# A helical minibinder against a Bacillales pullulanase

The starting design is a 78-residue minibinder that sets two helices and their connecting loop against the strands, loops and a helix of its target, a pullulanase from Bacillales. The target sequence may represent one domain of that protein.

Target: MMKYGAEHEEHRFSLCFLEEESRGQWQDVYLGIQLEDGQKLPEGLIDPSILVICNIEGEIVQIVLHDEGCDSEFQFTYAEKEQIEKYVNQHVSAKKNDE

Starting design: QREREERARRKRRAAYRSELRKILGRNQAENDRIDRELGALSDEQFFGLYARARELREEFGLSDEELREVLVAALAAQ

Computed backbone of the complex, before any changes:
């Protein structure tokens, strides 16, 4: 997790499901982040969380790094995005299949 | 004081970026590129672009897809 234009900085974290909300043609999936091994957040990032935006077909169209529940100046690395995508596909798709 | 003003600007910019997420495309890589380009703008560039896009939407009654095309073109001109 690093600011736009900053040096590449990758963190190790676990994910948890918080909630899911419909927003017109979009499905917003909110995830929590927990850093592993006492890592430190980048300077200026206070309370990170994730918004994963999906279309009505369940496809991921964007992954957003939130701070304090709002859009932030920070972004994920490619590897971090892959971890988030796997989590959503495993947990959100399974939850969707329970219907 | 300065830190407080910077935080207020970041919050306002974040709110505007959140509104723009109503007009996403179908391609994640394209959406990520547009978001990265928006995030890399200076505050002056971003707020100027947002104000211009809003004016055009109001003047011409743009659909969400048309507004997205305007934003892509404006980013290319930055």
């Amino acid at each position: 997790m690093m600011k736009y234009g900053a040096e590449h900085e990758e963190h190790r974290f676990s994910l948890c499901f918080l909630e899911e909300e419909s927003r017109g043609q979009w499905q917003d999936v909110y995830l929590g982040i927990q850093l592993e091994d006492g890592q430190k957040l980048p300077e200026g990032l206070i309370d990170p969380s994730i918004l994963v935006i999906c279309n009505i077909e369940g496809e991921i169209v964007q992954i957003v790094l939130h701070d304090e529940g709002c859009d932030s100046e920070f972004q994920f690395t490619y590897a971090e995005k892959e971890q988030i995508e796997k989590y959503v596909n495993q947990h959100v798709s399974a939850k969707k299949n329970d219907e | 004081q300065r830190e407080r003003e910077e935080r207020a600007r970041r919050k306002r910019r974040a709110a505007y970026r959140s509104e723009l997420r109503k007009i996403l495309g179908r391609n994640q890589a394209e959406n990520d590129r547009i978001d990265r380009e928006l995030g890399a703008l200076s505050d002056e560039q971003f707020f100027g672009l947002y104000a211009r896009a809003r004016e055009l939407r109001e003047e011409f009654g743009l659909s969400d897809e048309e507004l997205r095309e305007v934003l892509v073109a404006a980013l290319a001109a930055q």

Every structure and outcome here reflects a computational view of the interface, not a laboratory measurement.

On the binder's first helix, Ala14 rests on target Asp71, Arg17 hydrogen-bonds to target Tyr4 and Ser72, and Arg21 reaches across the strands. Leu24, in the binder's loop, lies against target Trp26, Ile53 and Gln62. On the second helix, Asn31 hydrogen-bonds to the backbone of target Val61, and Asp32 pairs with target Lys81. Each mutant carries binder substitutions made in the current lead, the best design up to that point.

## The loop and its flanking helices

The first mutant, p.Arg26Asp, reverses the charge of a loop residue that only grazes target Val61. It is expected to be a weaker binder, and the starting design remains the current lead. No reliable binding pose emerges, a result that so marginal a contact does not explain.

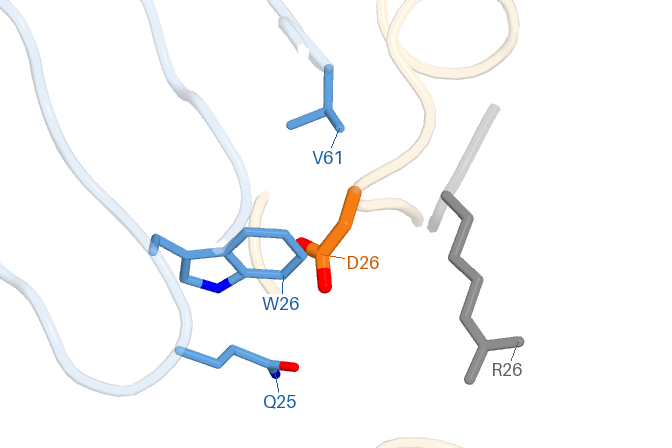
The p.Arg26Asp substitution is overlaid on the earlier pose, with the old side chain gray, the new one orange, and target Gln25, Trp26 and Val61 blue. The close-ups each come from a single predicted structure, whose polar contacts are dashed; the text counts only contacts that most of the models share.

Next, p.Lys22Tyr is paired with p.Asp35Asn. Lys22 makes a backbone hydrogen bond to target Trp26, and Asp35 hydrogen-bonds to target Tyr4. The pair is predicted to stabilize the complex, and both are carried forward. Tyr22 lies against target Arg23, Trp26, Asp28 and Ile53, hydrogen-bonding to the arginine and aspartate, while Asn35 bonds to target Gln62. A ring tipped with a hydroxyl plausibly suits this mixed nonpolar and charged patch, although the gain cannot be assigned to either substitution alone.

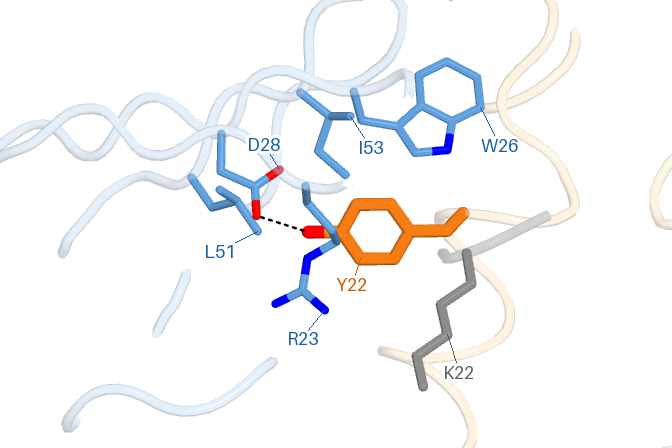
The p.Lys22Tyr substitution is shown with target Arg23, Trp26, Asp28, Leu51 and Ile53.

## The first helix against the strands

Another mutant combines p.Arg21Lys and p.Tyr22Phe. Arg21 hydrogen-bonds to target Gln62, leans on target Val64 and forms a salt bridge with target Asp71, while Tyr22 occupies the patch just described. Together the substitutions are expected to reduce affinity sharply, and neither is kept. The mutant cannot be placed with confidence. Charge and ring survive, so the missing guanidinium, the missing hydroxyl or both may be responsible.

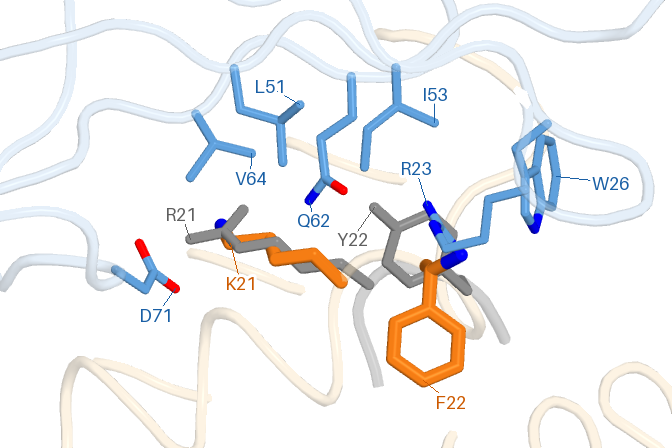
Both p.Arg21Lys and p.Tyr22Phe appear among target Arg23, Trp26, Ile53, Gln62, Val64 and Asp71.

With p.Arg21Pro, only the residue spanning target Gln62, Val64 and Asp71 changes. This is predicted to be severely damaging, and no dependable pose results. Proline cannot reproduce arginine's polar contacts and tends to disrupt helices, so both binding and local folding may suffer.

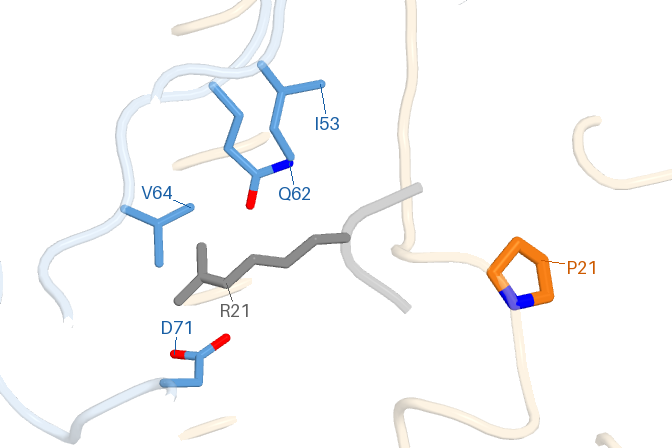
An overlay on the earlier pose shows p.Arg21Pro with target Ile53, Gln62, Val64 and Asp71.

The combination of p.Arg21Leu and p.Tyr22Trp replaces the partner of target Asp71 with an aliphatic residue and enlarges the ring beside target Trp26. A much weaker binder is expected, so the current lead retains Arg21 and Tyr22. Leucine cannot form the salt bridge and tryptophan may fit poorly, but the pose is uncertain and their effects cannot be separated.

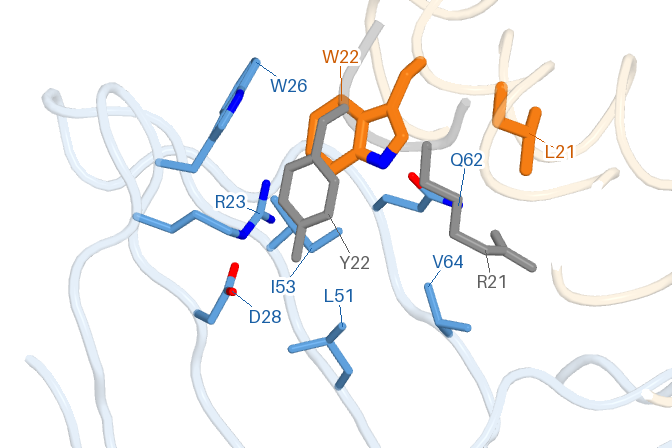
Target Arg23, Trp26, Asp28, Ile53, Gln62 and Val64 are drawn around p.Arg21Leu and p.Tyr22Trp.

## The second helix and the adjoining loop

On the second helix, p.Gln28Trp replaces a glutamine that rests on target Val61 and hydrogen-bonds to target Glu85. It is expected to enhance affinity greatly, and this mutant becomes the current lead. Trp28 contacts the target's Ile60, Val61, Ile63, Lys81 and Glu85. The broad indole probably buries nonpolar surface between strand and helix, including the aliphatic stems of the charged residues, that glutamine cannot cover.

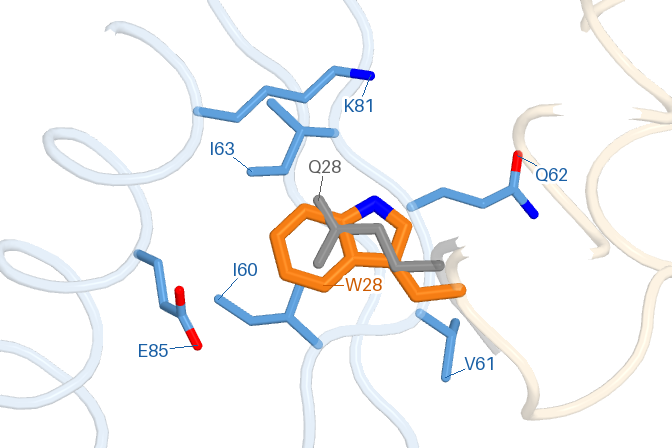
The p.Gln28Trp substitution is shown with target Ile60, Val61, Gln62, Ile63, Lys81 and Glu85.

In this lead, binder Arg26 forms a salt bridge with target Glu57. The substitution p.Arg26Met, which keeps a long side chain but removes its charge, is predicted to destabilize the complex substantially and is dropped. Met26 settles against target Trp26, while binder Asn35 trades its hydrogen bond to target Gln62 for contact with target Tyr4. The added packing apparently does not compensate for the loss of polar character.

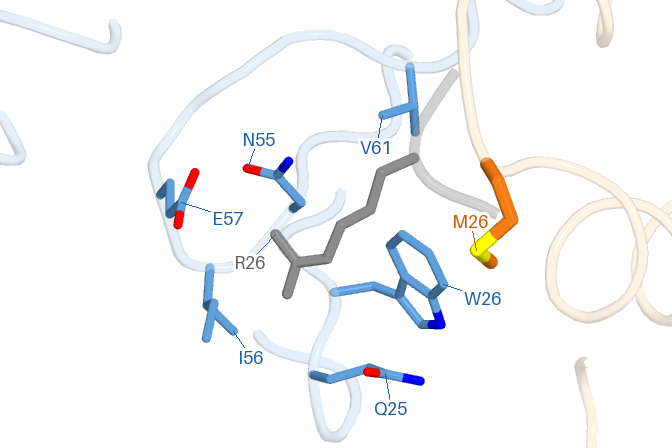
Target Gln25, Trp26, Asn55, Glu57 and Val61 surround p.Arg26Met.

The pair p.Arg21His and p.Arg26Gln alters the arginines that bridge to target Asp71 and Glu57, respectively. It is predicted to be highly damaging and yields no trustworthy pose. Histidine is probably too short to stand in for Arg21, though the loop substitution may also contribute.

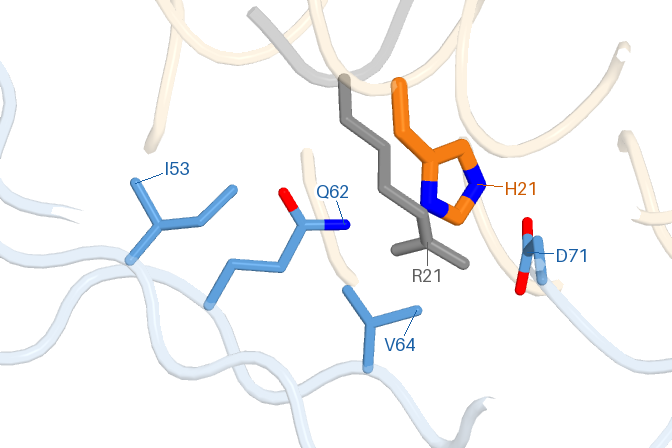
The p.Arg21His substitution appears beside target Ile53, Gln62, Val64 and Asp71.

In p.Asn35Gln, the side chain that hydrogen-bonds to target Gln62 grows by one methylene. Reduced affinity is expected, and Asn35 stays. Gln35 merely brushes target Tyr4 and Gln62. Elsewhere, new contacts form with target Tyr78 and Gln75, but binder Ala14, Tyr22 and Asn31 each lose some packing. The extra length seems to move the amide out of hydrogen-bonding position.

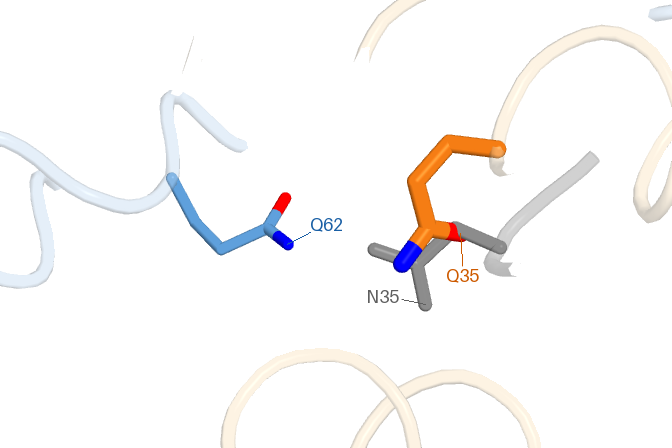
The p.Asn35Gln substitution is drawn with target Gln62.

Back in the loop, p.Arg26Val exchanges the partner of target Glu57 for a short, branched residue. This mutant is expected to be a far weaker binder than the current lead. Val26 makes only glancing contact with target Val61, suggesting that a nonpolar group finds little to bury itself against here.

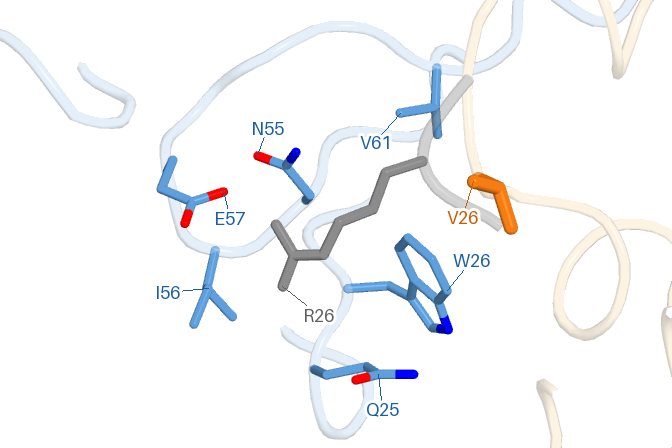
Target Gln25, Trp26, Asn55, Glu57 and Val61 are shown around p.Arg26Val.

Nearby, p.Leu24Lys puts a charge in place of a leucine that now only skims target Trp26 and Gln62. Strong destabilization of the complex is predicted, and leucine is retained. The binder shifts its pose, and Lys24 finds no consistent partner. Leucine's light contacts do not account for so large an effect; it may help to shape the loop.

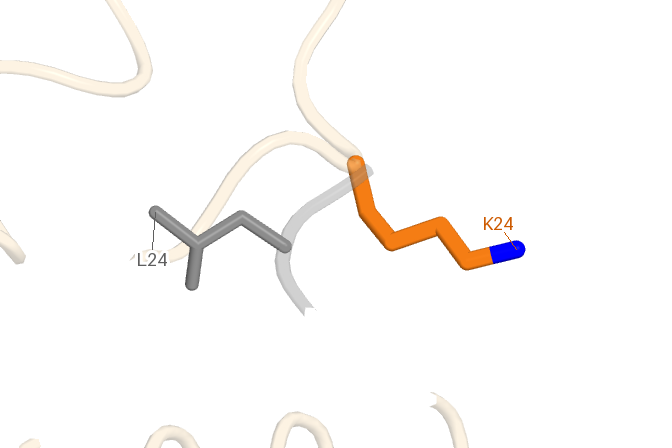
The p.Leu24Lys substitution is shown with the old binder laid onto the new pose and no target residue near enough to draw.

With p.Arg26Ile, the arginine paired with target Glu57 gives way to a bulky, branched hydrocarbon. This is expected to reduce affinity steeply, and the mutant has no well-defined placement. Taken with methionine and valine, isoleucine suggests that this position is ill suited to hydrophobic side chains.

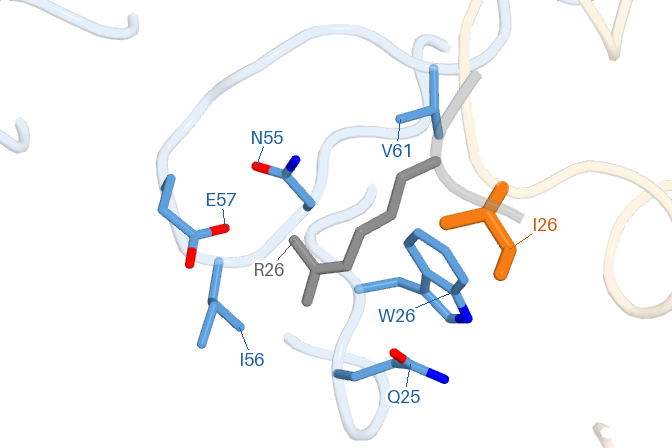
An overlay on the earlier pose places p.Arg26Ile near target Gln25, Trp26, Asn55, Glu57 and Val61.

## Around target Trp26 and along the rim

The substitution p.Tyr22His changes the ring that contacts the target's Arg23, Trp26 and Ile53 and hydrogen-bonds to its Asp28. It is predicted to be very damaging, so Tyr22 remains. No convincing pose is found. The smaller imidazole probably cannot both cover the patch and reach the aspartate.

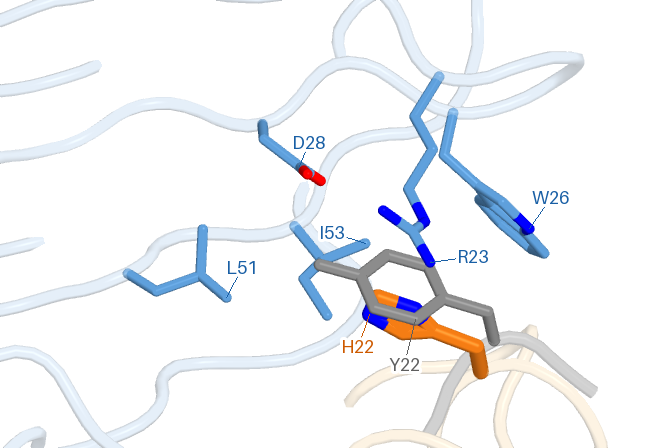
The p.Tyr22His substitution is overlaid on the earlier pose with target Arg23, Trp26, Asp28, Leu51 and Ile53.

The next mutant repeats p.Arg26Asp, now in a binder that carries Tyr22, Trp28 and Asn35 and whose Arg26 pairs with target Glu57. Here the substitution is predicted to be advantageous, and it joins the current lead. Asp26 lightly touches target Trp26, Asn55 and Val61, while binder Arg36 comes close to target Lys81. These contacts do not explain the gain, but the salt bridge is evidently dispensable. A charged, well-solvated residue may suit this loop, with the preferred charge depending on the rest of the binder.

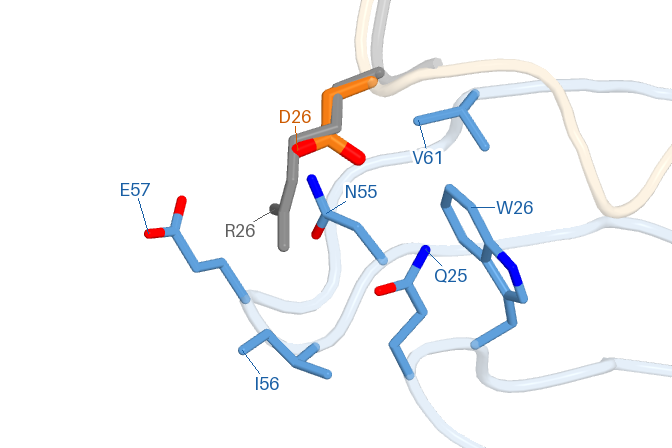
The p.Arg26Asp substitution appears with target Gln25, Trp26, Asn55, Glu57 and Val61.

That aspartate, at the fringe of target Trp26, Asn55 and Val61, is replaced in p.Asp26Pro. The change is predicted to destabilize the complex severely and is not adopted. Pro26 keeps only a faint contact with target Val61, and binder Tyr22 loses its backbone hydrogen bond to target Trp26. Besides removing the charge, proline may constrain the loop in a way that disturbs the neighboring helix.

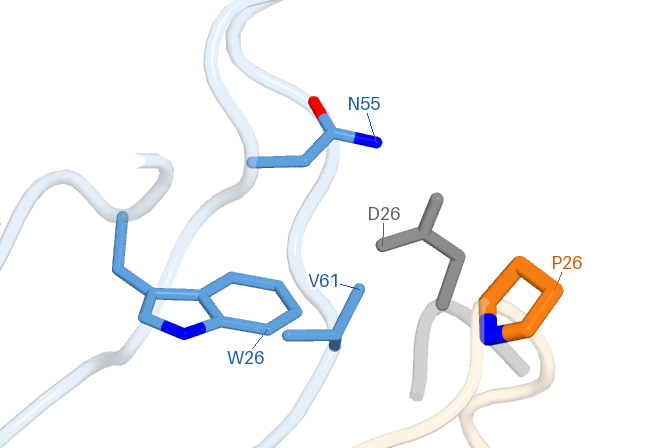
Target Trp26, Asn55 and Val61 are drawn beside p.Asp26Pro.

On the second helix, p.Arg36Ala truncates the arginine that lies near target Lys81. The mutant is expected to be a stronger binder and becomes the current lead. Ala36 scarcely reaches target Tyr4, so the benefit probably comes from relieving repulsion between positive charges.

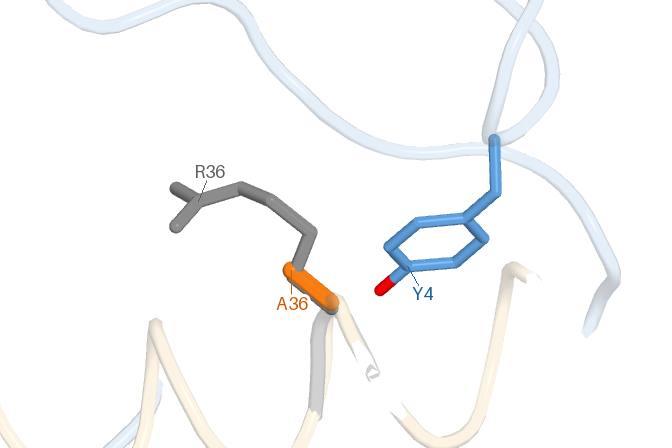
The p.Arg36Ala substitution is shown with target Tyr4.

## The assembled interface

The best design overall carries p.Lys22Tyr, p.Arg26Asp, p.Gln28Trp, p.Asp35Asn and p.Arg36Ala. Its interface is confidently modelled, and it is expected to be a much stronger binder than the starting design.

Final design: QREREERARRKRRAAYRSELRYILGDNWAENDRINAELGALSDEQFFGLYARARELREEFGLSDEELREVLVAALAAQ

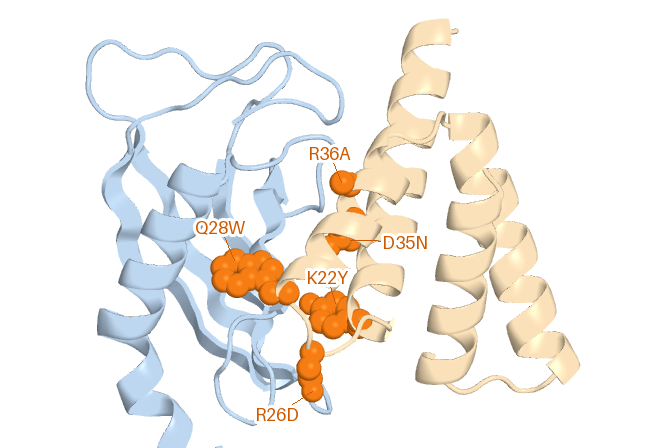
The whole final complex shows the target in pale blue and the binder in pale orange, with side chains that differ from the start as orange spheres.

The predictions favor an interface carried by binder positions 21, 22 and 28. Arginine at 21 links target Gln62 and Asp71, although only its replacement by proline is examined in isolation. Tyrosine at 22 covers the patch around target Trp26 and bonds to target Asp28, and tryptophan at 28 spans the surface between target Val61 and the nearby helix. Polar residues on the second helix lend support: Asn31 to the backbone of target Val61, Asp32 to target Lys81, and the short amide of Asn35 to target Gln62.

At the binder's edges, the predictions favor leucine at 24, a small neutral residue at 36 and, once the main contacts are in place, aspartate at 26. They disfavor proline at 21 or 26, histidine at 22, lysine at 24, hydrophobic side chains at 26, a longer amide at 35, and positive charge next to target Lys81.